Substitutions in a minibinder against a death-on-curing family toxin

The surface this binder covers is mostly helical, with a patch of leucine, valine and alanine side chains bordered by arginines, a lysine and a few acidic residues. It belongs to a bacterial death-on-curing family toxin from a type II toxin-antitoxin system. All structures here are computed, so every effect on binding is a prediction rather than a measurement.

Target sequence: MTNRTEPRWVGEPTALALHDRQLAEHGGPSGIRDAGMLGSALARAVNQWSYGEDDLCALAAAYAFGLTRNHPFADGNKRTAWVTARLFLRKNGLSLSFEELDAIRTVERLAADELSEDELADWFRQHLA

Starting binder, 92 residues: MKEFERFIESLSRLVRREFFEGERIPDPKGIARSYLKEAQRFMDDFHEKNPQLQPDYDVFMDIYELAEEDLERPDFWATFIDVLRKVIRKLQ

Predicted complex (target, then binder):
């Protein structure tokens, strides 16, 4: 079996720092609504990799999907999801090129259950720089 | 400690001027890399002398590794400053 390169993950301390920044910039209630849901959201990508997913864009989508669906924070989940997915890609050597409004609309569609995780992964693939 | 506080204030002013006041600065990526290297020197020293800062150092390194190519994005810079300010509060 060929060795696979394990991605560099975004962990809970970093996700919390990113979330704290979103609240400072945009306002909203602070705090974690559900600590278990935060852990589950961040584990989604790691679990997918452990079951054979090697596509970094799919794993980035798993981060964004987990944070938007699990809703672990009182506020700022969409913005945190977006920044966390971008950080994951960047930690692994990939950059995105996009119009900011398009990215915002895409994450909002994901949160409204109007965009699948697979479609978000495709969006990331189409916007690799 | 006062040197670190002055460094954070200098960085915060640069970010404000670049993102909110629209100033054009020559070689903005070069200046940003210089600030990142200086921040790393401070954080390496603090981390070595204060093992309890390991979680803060880990977050700093996550943001640092992204920042070279994304220094033109305000959300990573703001997060970076927040991490540095948290270190000050823990060391006071």
């Amino acid at each position: 079996m060929t060795n696979r390169t394990e991605p560099r993950w975004v962990g809970e301390p970093t996700a919390l720092a990113l979330h704290d920044r979103q609240l400072a910039e945009h306002g909203g209630p602070s705090g974690i609504r559900d600590a278990g849901m935060l852990g589950s959201a961040l584990a989604r990508a790691v679990n997918q990799w452990s079951y054979g997913e090697d596509d970094l864009c799919a794993l980035a989508a798993a981060y964004a999907f987990g944070l938007t669906r699990n809703h672990p924070f009182a506020d700022g989940n969409k913005r945190t999801a977006w920044v966390t997915a971008r950080l994951f890609l960047r930690k692994n050597g990939l950059s995105l090129s996009f119009e900011e409004l398009d990215a915002i609309r895409t994450v909002e569609r994901l949160a409204a259950d109007e965009l699948s995780e697979d479609e978000l992964a495709d969006w990331f693939r189409q916007h690799l720089a | 400690m006062k040197e670190f506080e002055r460094f954070i204030e200098s960085l915060s002013r640069l970010v404000r001027r670049e993102f909110f006041e629209g100033e054009r600065i020559p070689d903005p990526k070069g200046i940003a890399r210089s600030y990142l290297k200086e921040a790393q020197r401070f954080m390496d020293d603090f981390h070595e002398k204060n093992p309890q800062l390991q979680p803060d150092y880990d977050v700093f390194m996550d943001i640092y590794e992204l920042a070279e190519e994304d220094l033109e994005r305000p959300d990573f810079w703001a997060t970076f400053i927040d991490v540095l300010r948290k270190v000050i509060r823990k060391l006071q």

The binder presents its third and fourth helices and the loop between them. On helix 3, V59, I63 and L66 make nonpolar contacts, while D62 pairs with target K91. Loop residue R73 reaches target E100, and A78, T79 and D82 of helix 4 gather around target R21. Each candidate is built on the current lead, initially this design, and compared with it.

The first candidate combines M1V and T79I, and is predicted to leave affinity about as it is. Residue 1 has no lasting contact in either form. On helix 4, isoleucine keeps threonine's contact with target R21 and trades target A17 for L18, while binder E69 gains a salt bridge to target R90. Neither substitution is kept.

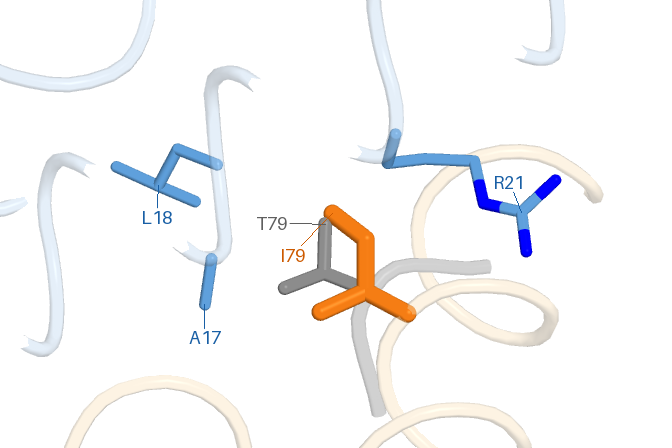
T79I beside target A17, L18 and R21, with the old side chain gray, the new one orange and target residues blue. Only one of the repeated predictions is pictured each time, with dashes for its possible hydrogen bonds; the text counts only contacts that most of the models share.

With T79R, the binder likely ranks below the current lead. Threonine rests against target A17 and R21, whereas the arginine variant cannot be placed reliably. A long cation next to target R21 may bring both crowding and repulsion.

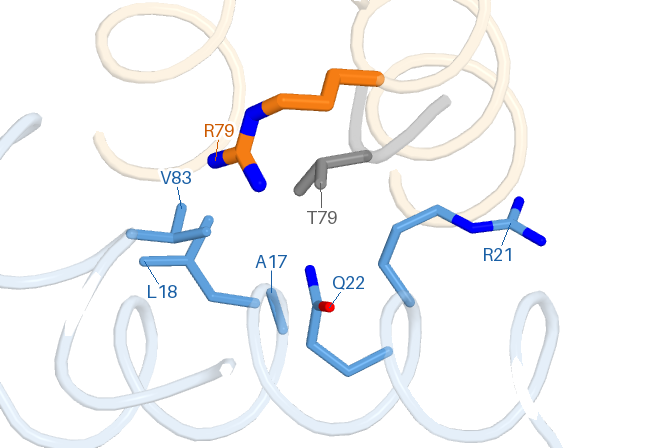
T79R laid onto the lead's pose, near target A17, L18, R21, Q22 and V83.

The V59F variant is predicted to bind less avidly than the current lead. This helix 3 valine sits against target P13 and T14, and with phenylalanine the docking becomes uncertain. I suspect there is too little room for a ring.

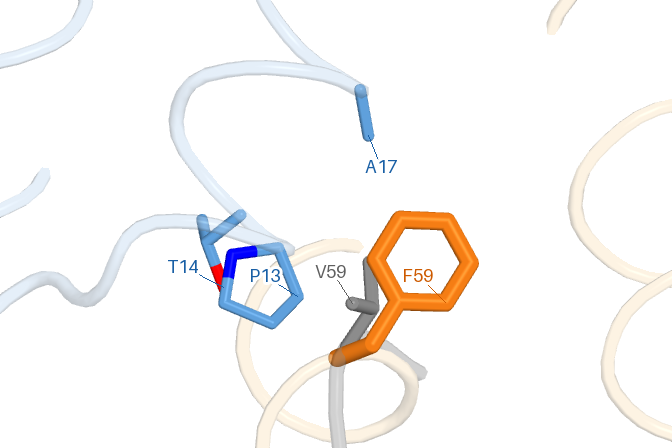
V59F with target P13, T14 and A17.

With L66D and T79W in place, the binder is expected to bind worse. In the lead, L66 touches target L87 and T79 touches target A17 and R21, but the variant has no dependable pose. Either the charge facing a leucine or the bulky indole could be responsible.

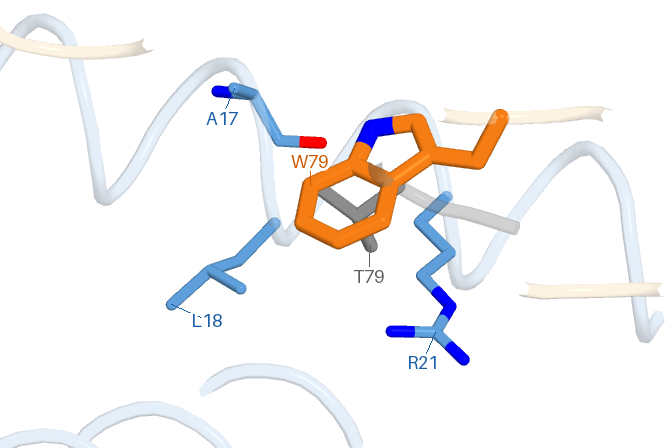
T79W with target A17, L18 and R21.

Per the model, D62E with E65Y probably lowers affinity. On helix 3, D62 hydrogen-bonds to target T14 and forms a salt bridge with target K91, while E65 has no steady partner. The variant's contacts are unresolved. An extra methylene might misplace the carboxylate at 62, though the tyrosine could also be at fault.

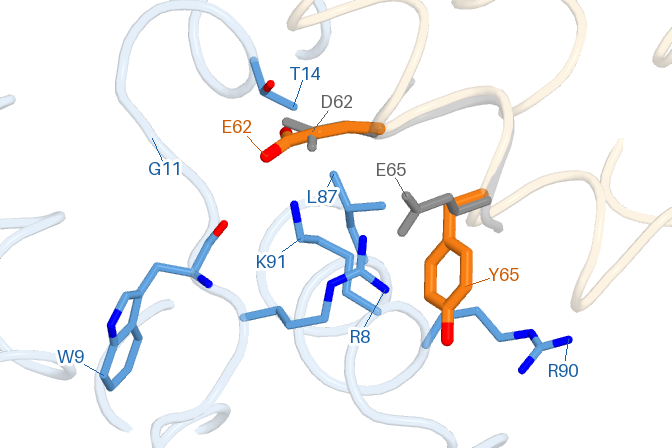
D62E and E65Y laid onto the lead's pose, near target R8, T14, L87, R90 and K91.

The L66E variant, set against the current lead, is a weaker binder in the prediction, and it settles into no clear orientation. Leucine lies against target L87, so a carboxylate here would presumably shed water only to meet a nonpolar surface. That also fits the candidate containing L66D.

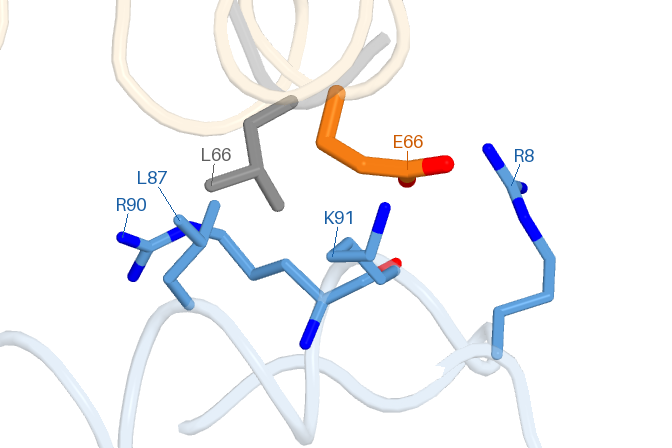
L66E with target R8, L87, R90 and K91.

E65L greatly improves predicted affinity. Where glutamate has no stable contact, leucine nestles against target L87 and K91, probably extending the hydrophobic patch beside binder L66. Binder E69 also moves from target R90 to a salt bridge with target R86, and binder F76 leaves target V83 and R86. This candidate becomes the current lead.

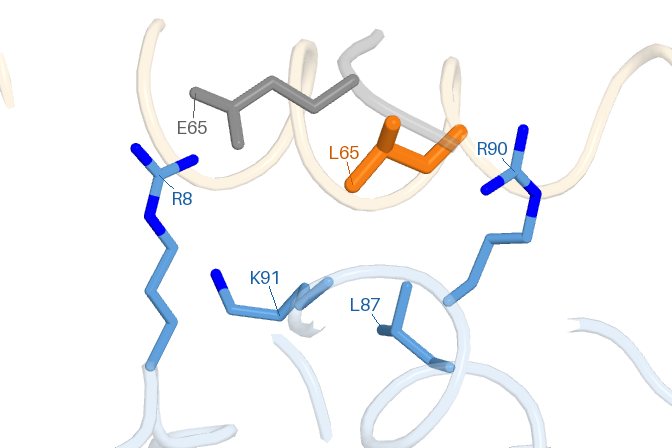
E65L with target R8, L87, R90 and K91.

With V59P and E69Q, the binder likely ranks far below the current lead. No trustworthy pose emerges. Proline may distort helix 3 where valine meets target P13 and T14, and glutamine lacks the charge that pairs E69 with target R86. The two effects cannot be separated here.

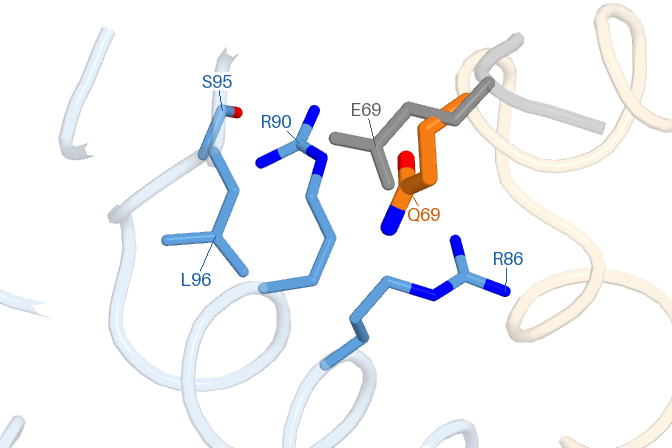
E69Q laid onto the lead's pose, near target R86, R90, S95 and L96.

The T79V variant is predicted to bind far less avidly than the current lead. Threonine now only grazes target A17 and R21. Valine contacts that arginine, but the binder shifts and its L65 loses target L87. The cost may lie in this displacement, though the contacts do not show why swapping a hydroxyl for a methyl should cause it.

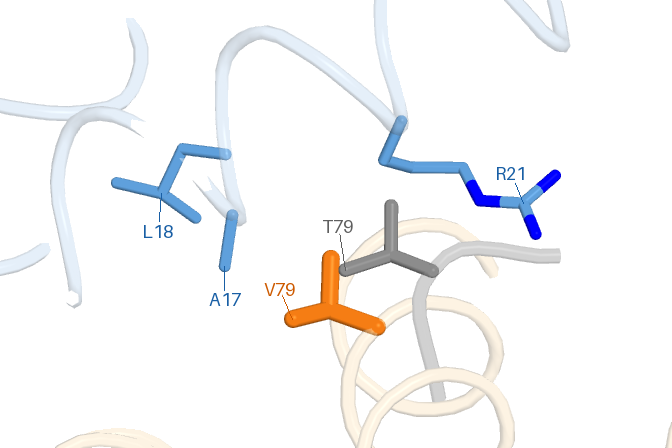
T79V with target A17, L18 and R21.

With P55E and R73K in place, the binder is expected to bind better. Glutamate on helix 3 reaches target P13, where proline has no steady contact. In the loop, lysine gives up arginine's salt bridge to target E100 and sits near the like charge of target R86. Position 55 looks the likelier source of the gain, but neither substitution is tested alone. Both pass into the current lead.

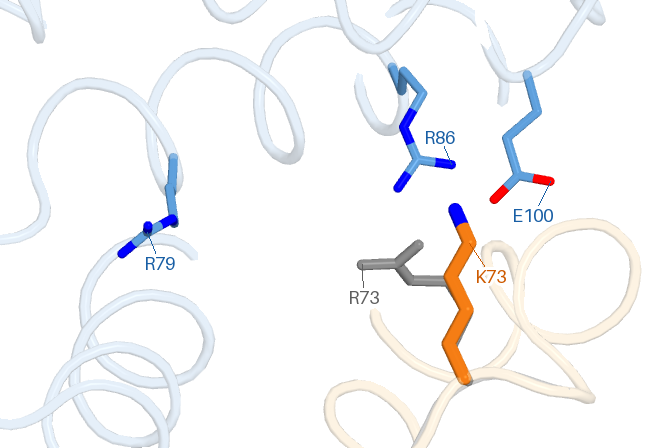
R73K with target R79, R86 and E100.

Per the model, D82Y probably makes little difference to affinity. The helix 4 aspartate just brushes target R21 in this lead, while tyrosine spreads over target A17, D20 and R21. Covering more surface brings no evident benefit, and the lead stays unchanged.

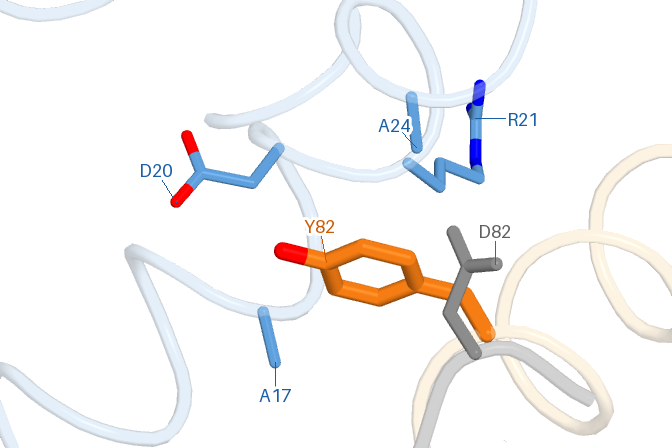
D82Y with target A17, D20, R21 and A24.

Set against the current lead, the D62T variant is predicted to be a much weaker binder. Aspartate hydrogen-bonds to target T14, touches target L87 and pairs with target K91, whereas the threonine variant cannot be docked with confidence. A neutral, branched side chain probably cannot serve both polar partners.

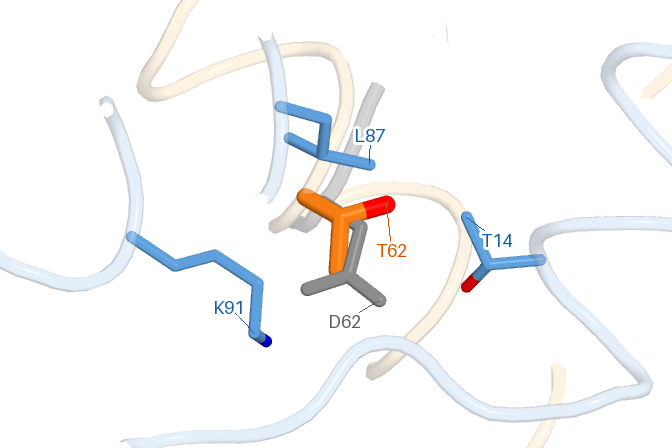
D62T laid onto the lead's pose, near target T14, L87 and K91.

K73N sharply weakens predicted affinity. Removing a positive charge near target R86 might seem helpful, but asparagine finds no partner. Binder L65 loses target L87 and picks up R90, and binder E69 loses its salt bridge to target R86, which binder F76 now touches. I infer that this loop residue influences how helix 3 is seated.

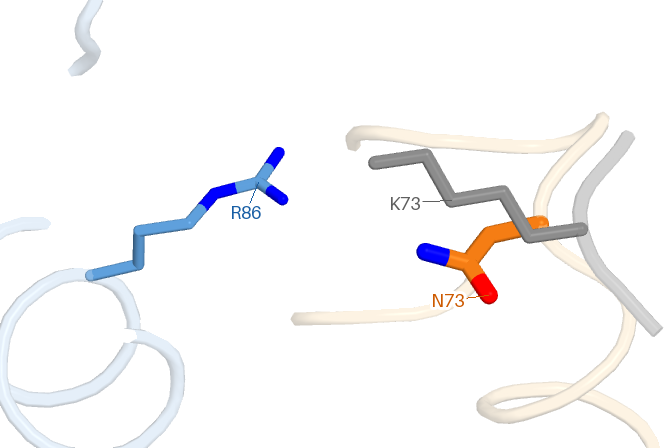
K73N with target R86.

With L65D, the binder likely ranks far below the current lead. Leucine's packing against target L87 and K91 gives way to a backbone hydrogen bond with target R90. That bond seems a poor exchange for the nonpolar contact, in keeping with the earlier comparison of glutamate and leucine.

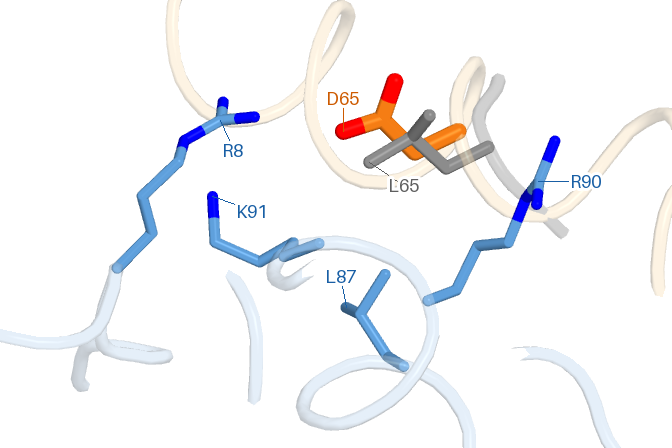
L65D with target R8, L87, R90 and K91.

The L65Y variant is predicted to bind less avidly than the current lead. Tyrosine hydrogen-bonds to target R8 and lies along target R90 and K91, but misses target L87. Its ring preserves some packing, which may be why it costs less than aspartate.

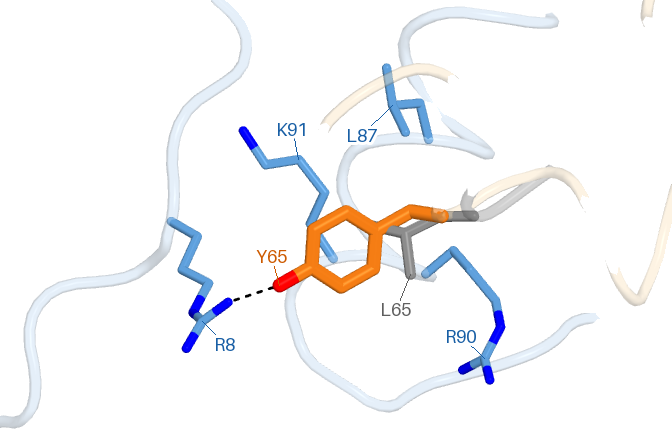
L65Y with target R8, L87, R90 and K91.

With D70S and K86N in place, the binder is expected to bind much worse. In the lead, D70 on helix 3 pairs with target R86, and binder K86 on helix 4 pairs with target D20. Neither neutral replacement holds a contact. Binder L65 and E68 gain contacts with target R90, and binder F76 with target V83, apparently without making up the loss. Either salt bridge, or both, could matter.

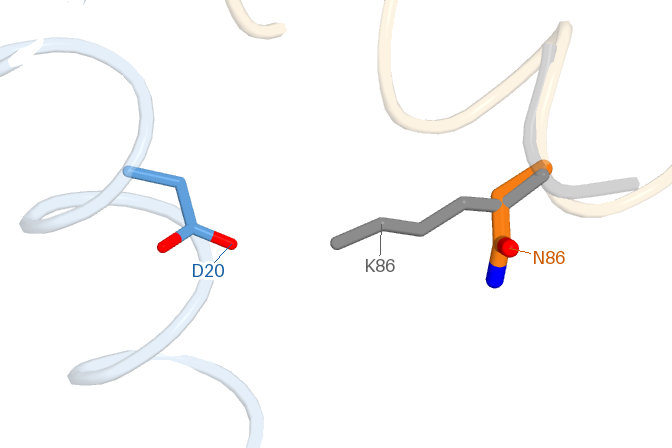
Binder K86N with target D20.

Per the model, S10E probably does not alter affinity appreciably. This position is on helix 1, and neither serine nor glutamate engages the target. The lead keeps its serine.

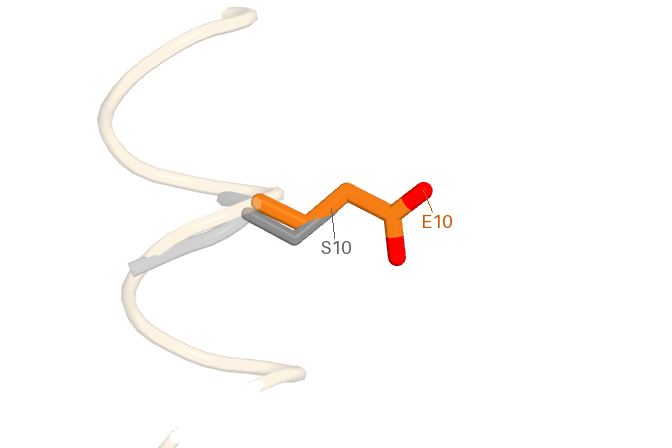
S10E, with no target residue close enough to be drawn.

The T79D variant, set against the current lead, is expected to be a weaker binder. Aspartate touches target R21 as threonine does, and binder D75 even gains a salt bridge to target R79. These contacts leave the decline unexplained, although partly burying a charge could be costly.

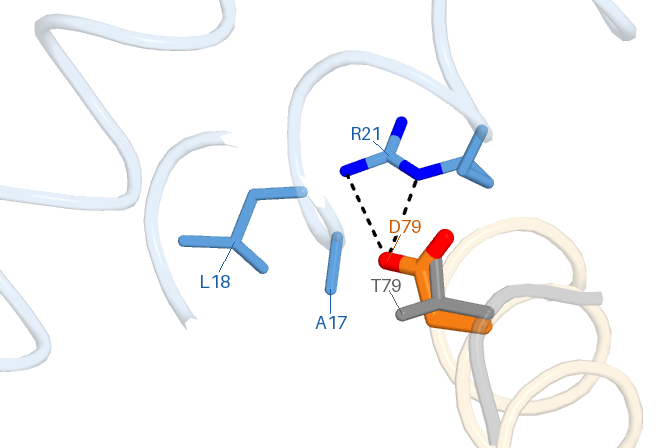
T79D with target A17, L18 and R21.

D82N improves predicted affinity. Aspartate makes only glancing contact with target R21, whereas asparagine hydrogen-bonds to the backbone of target D20. An amide can donate a hydrogen bond that a carboxylate cannot. Since neutral tyrosine brings no gain, that bond is a likelier explanation than loss of charge alone. The substitution is kept.

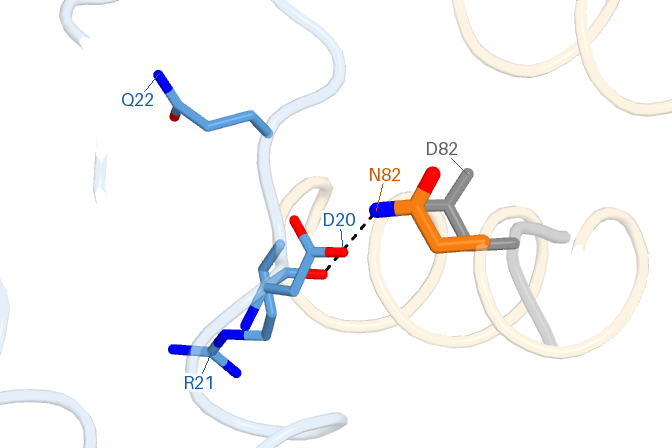
D82N with target D20, R21 and Q22.

The best design overall carries P55E, E65L, R73K and D82N. It is predicted to bind far better than the start, and its interface is modelled with confidence.

Final sequence: MKEFERFIESLSRLVRREFFEGERIPDPKGIARSYLKEAQRFMDDFHEKNPQLQEDYDVFMDIYLLAEEDLEKPDFWATFINVLRKVIRKLQ

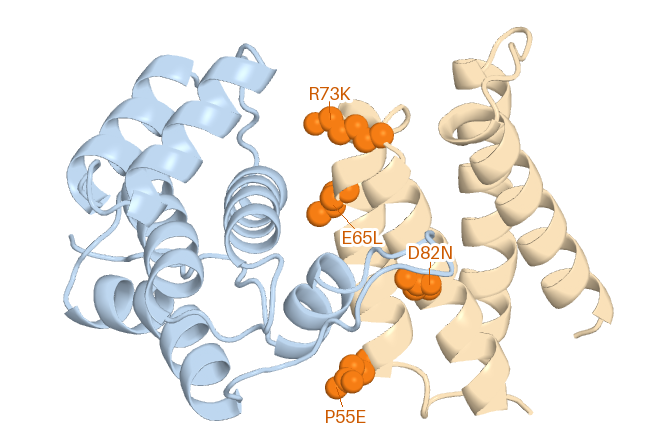
The final complex, with the target pale blue, the binder pale orange and the side chains that differ from the start as orange spheres.

The predictions favor a binder whose helix 3 lays aliphatic side chains on the target's nonpolar patch: V59 on target P13 and T14, I63 on target L18, L66 on target V83 and L87, and L65, the clearest single gain, on target L87 and K91. Around these they favor acids facing the basic rim, above all D62 between target T14 and K91, with E69 and D70 at target R86. E55 adds a contact with target P13, although positions 55, 69 and 70 are tested only in paired substitutions.

In the loop, the models prefer a long basic residue at binder position 73, where lysine does reach target E100 in the final complex. On helix 4, D75, A78 and T79 surround target R21, and an amide at 82 suits the backbone of target D20. Binder K86 is prudent to retain, and no replacement tried improves on threonine at 79. The predictions argue against acids at binder positions 65, 66 or 79, rings at 59 or 65, arginine or valine at 79, and short neutral residues at 62 or 73.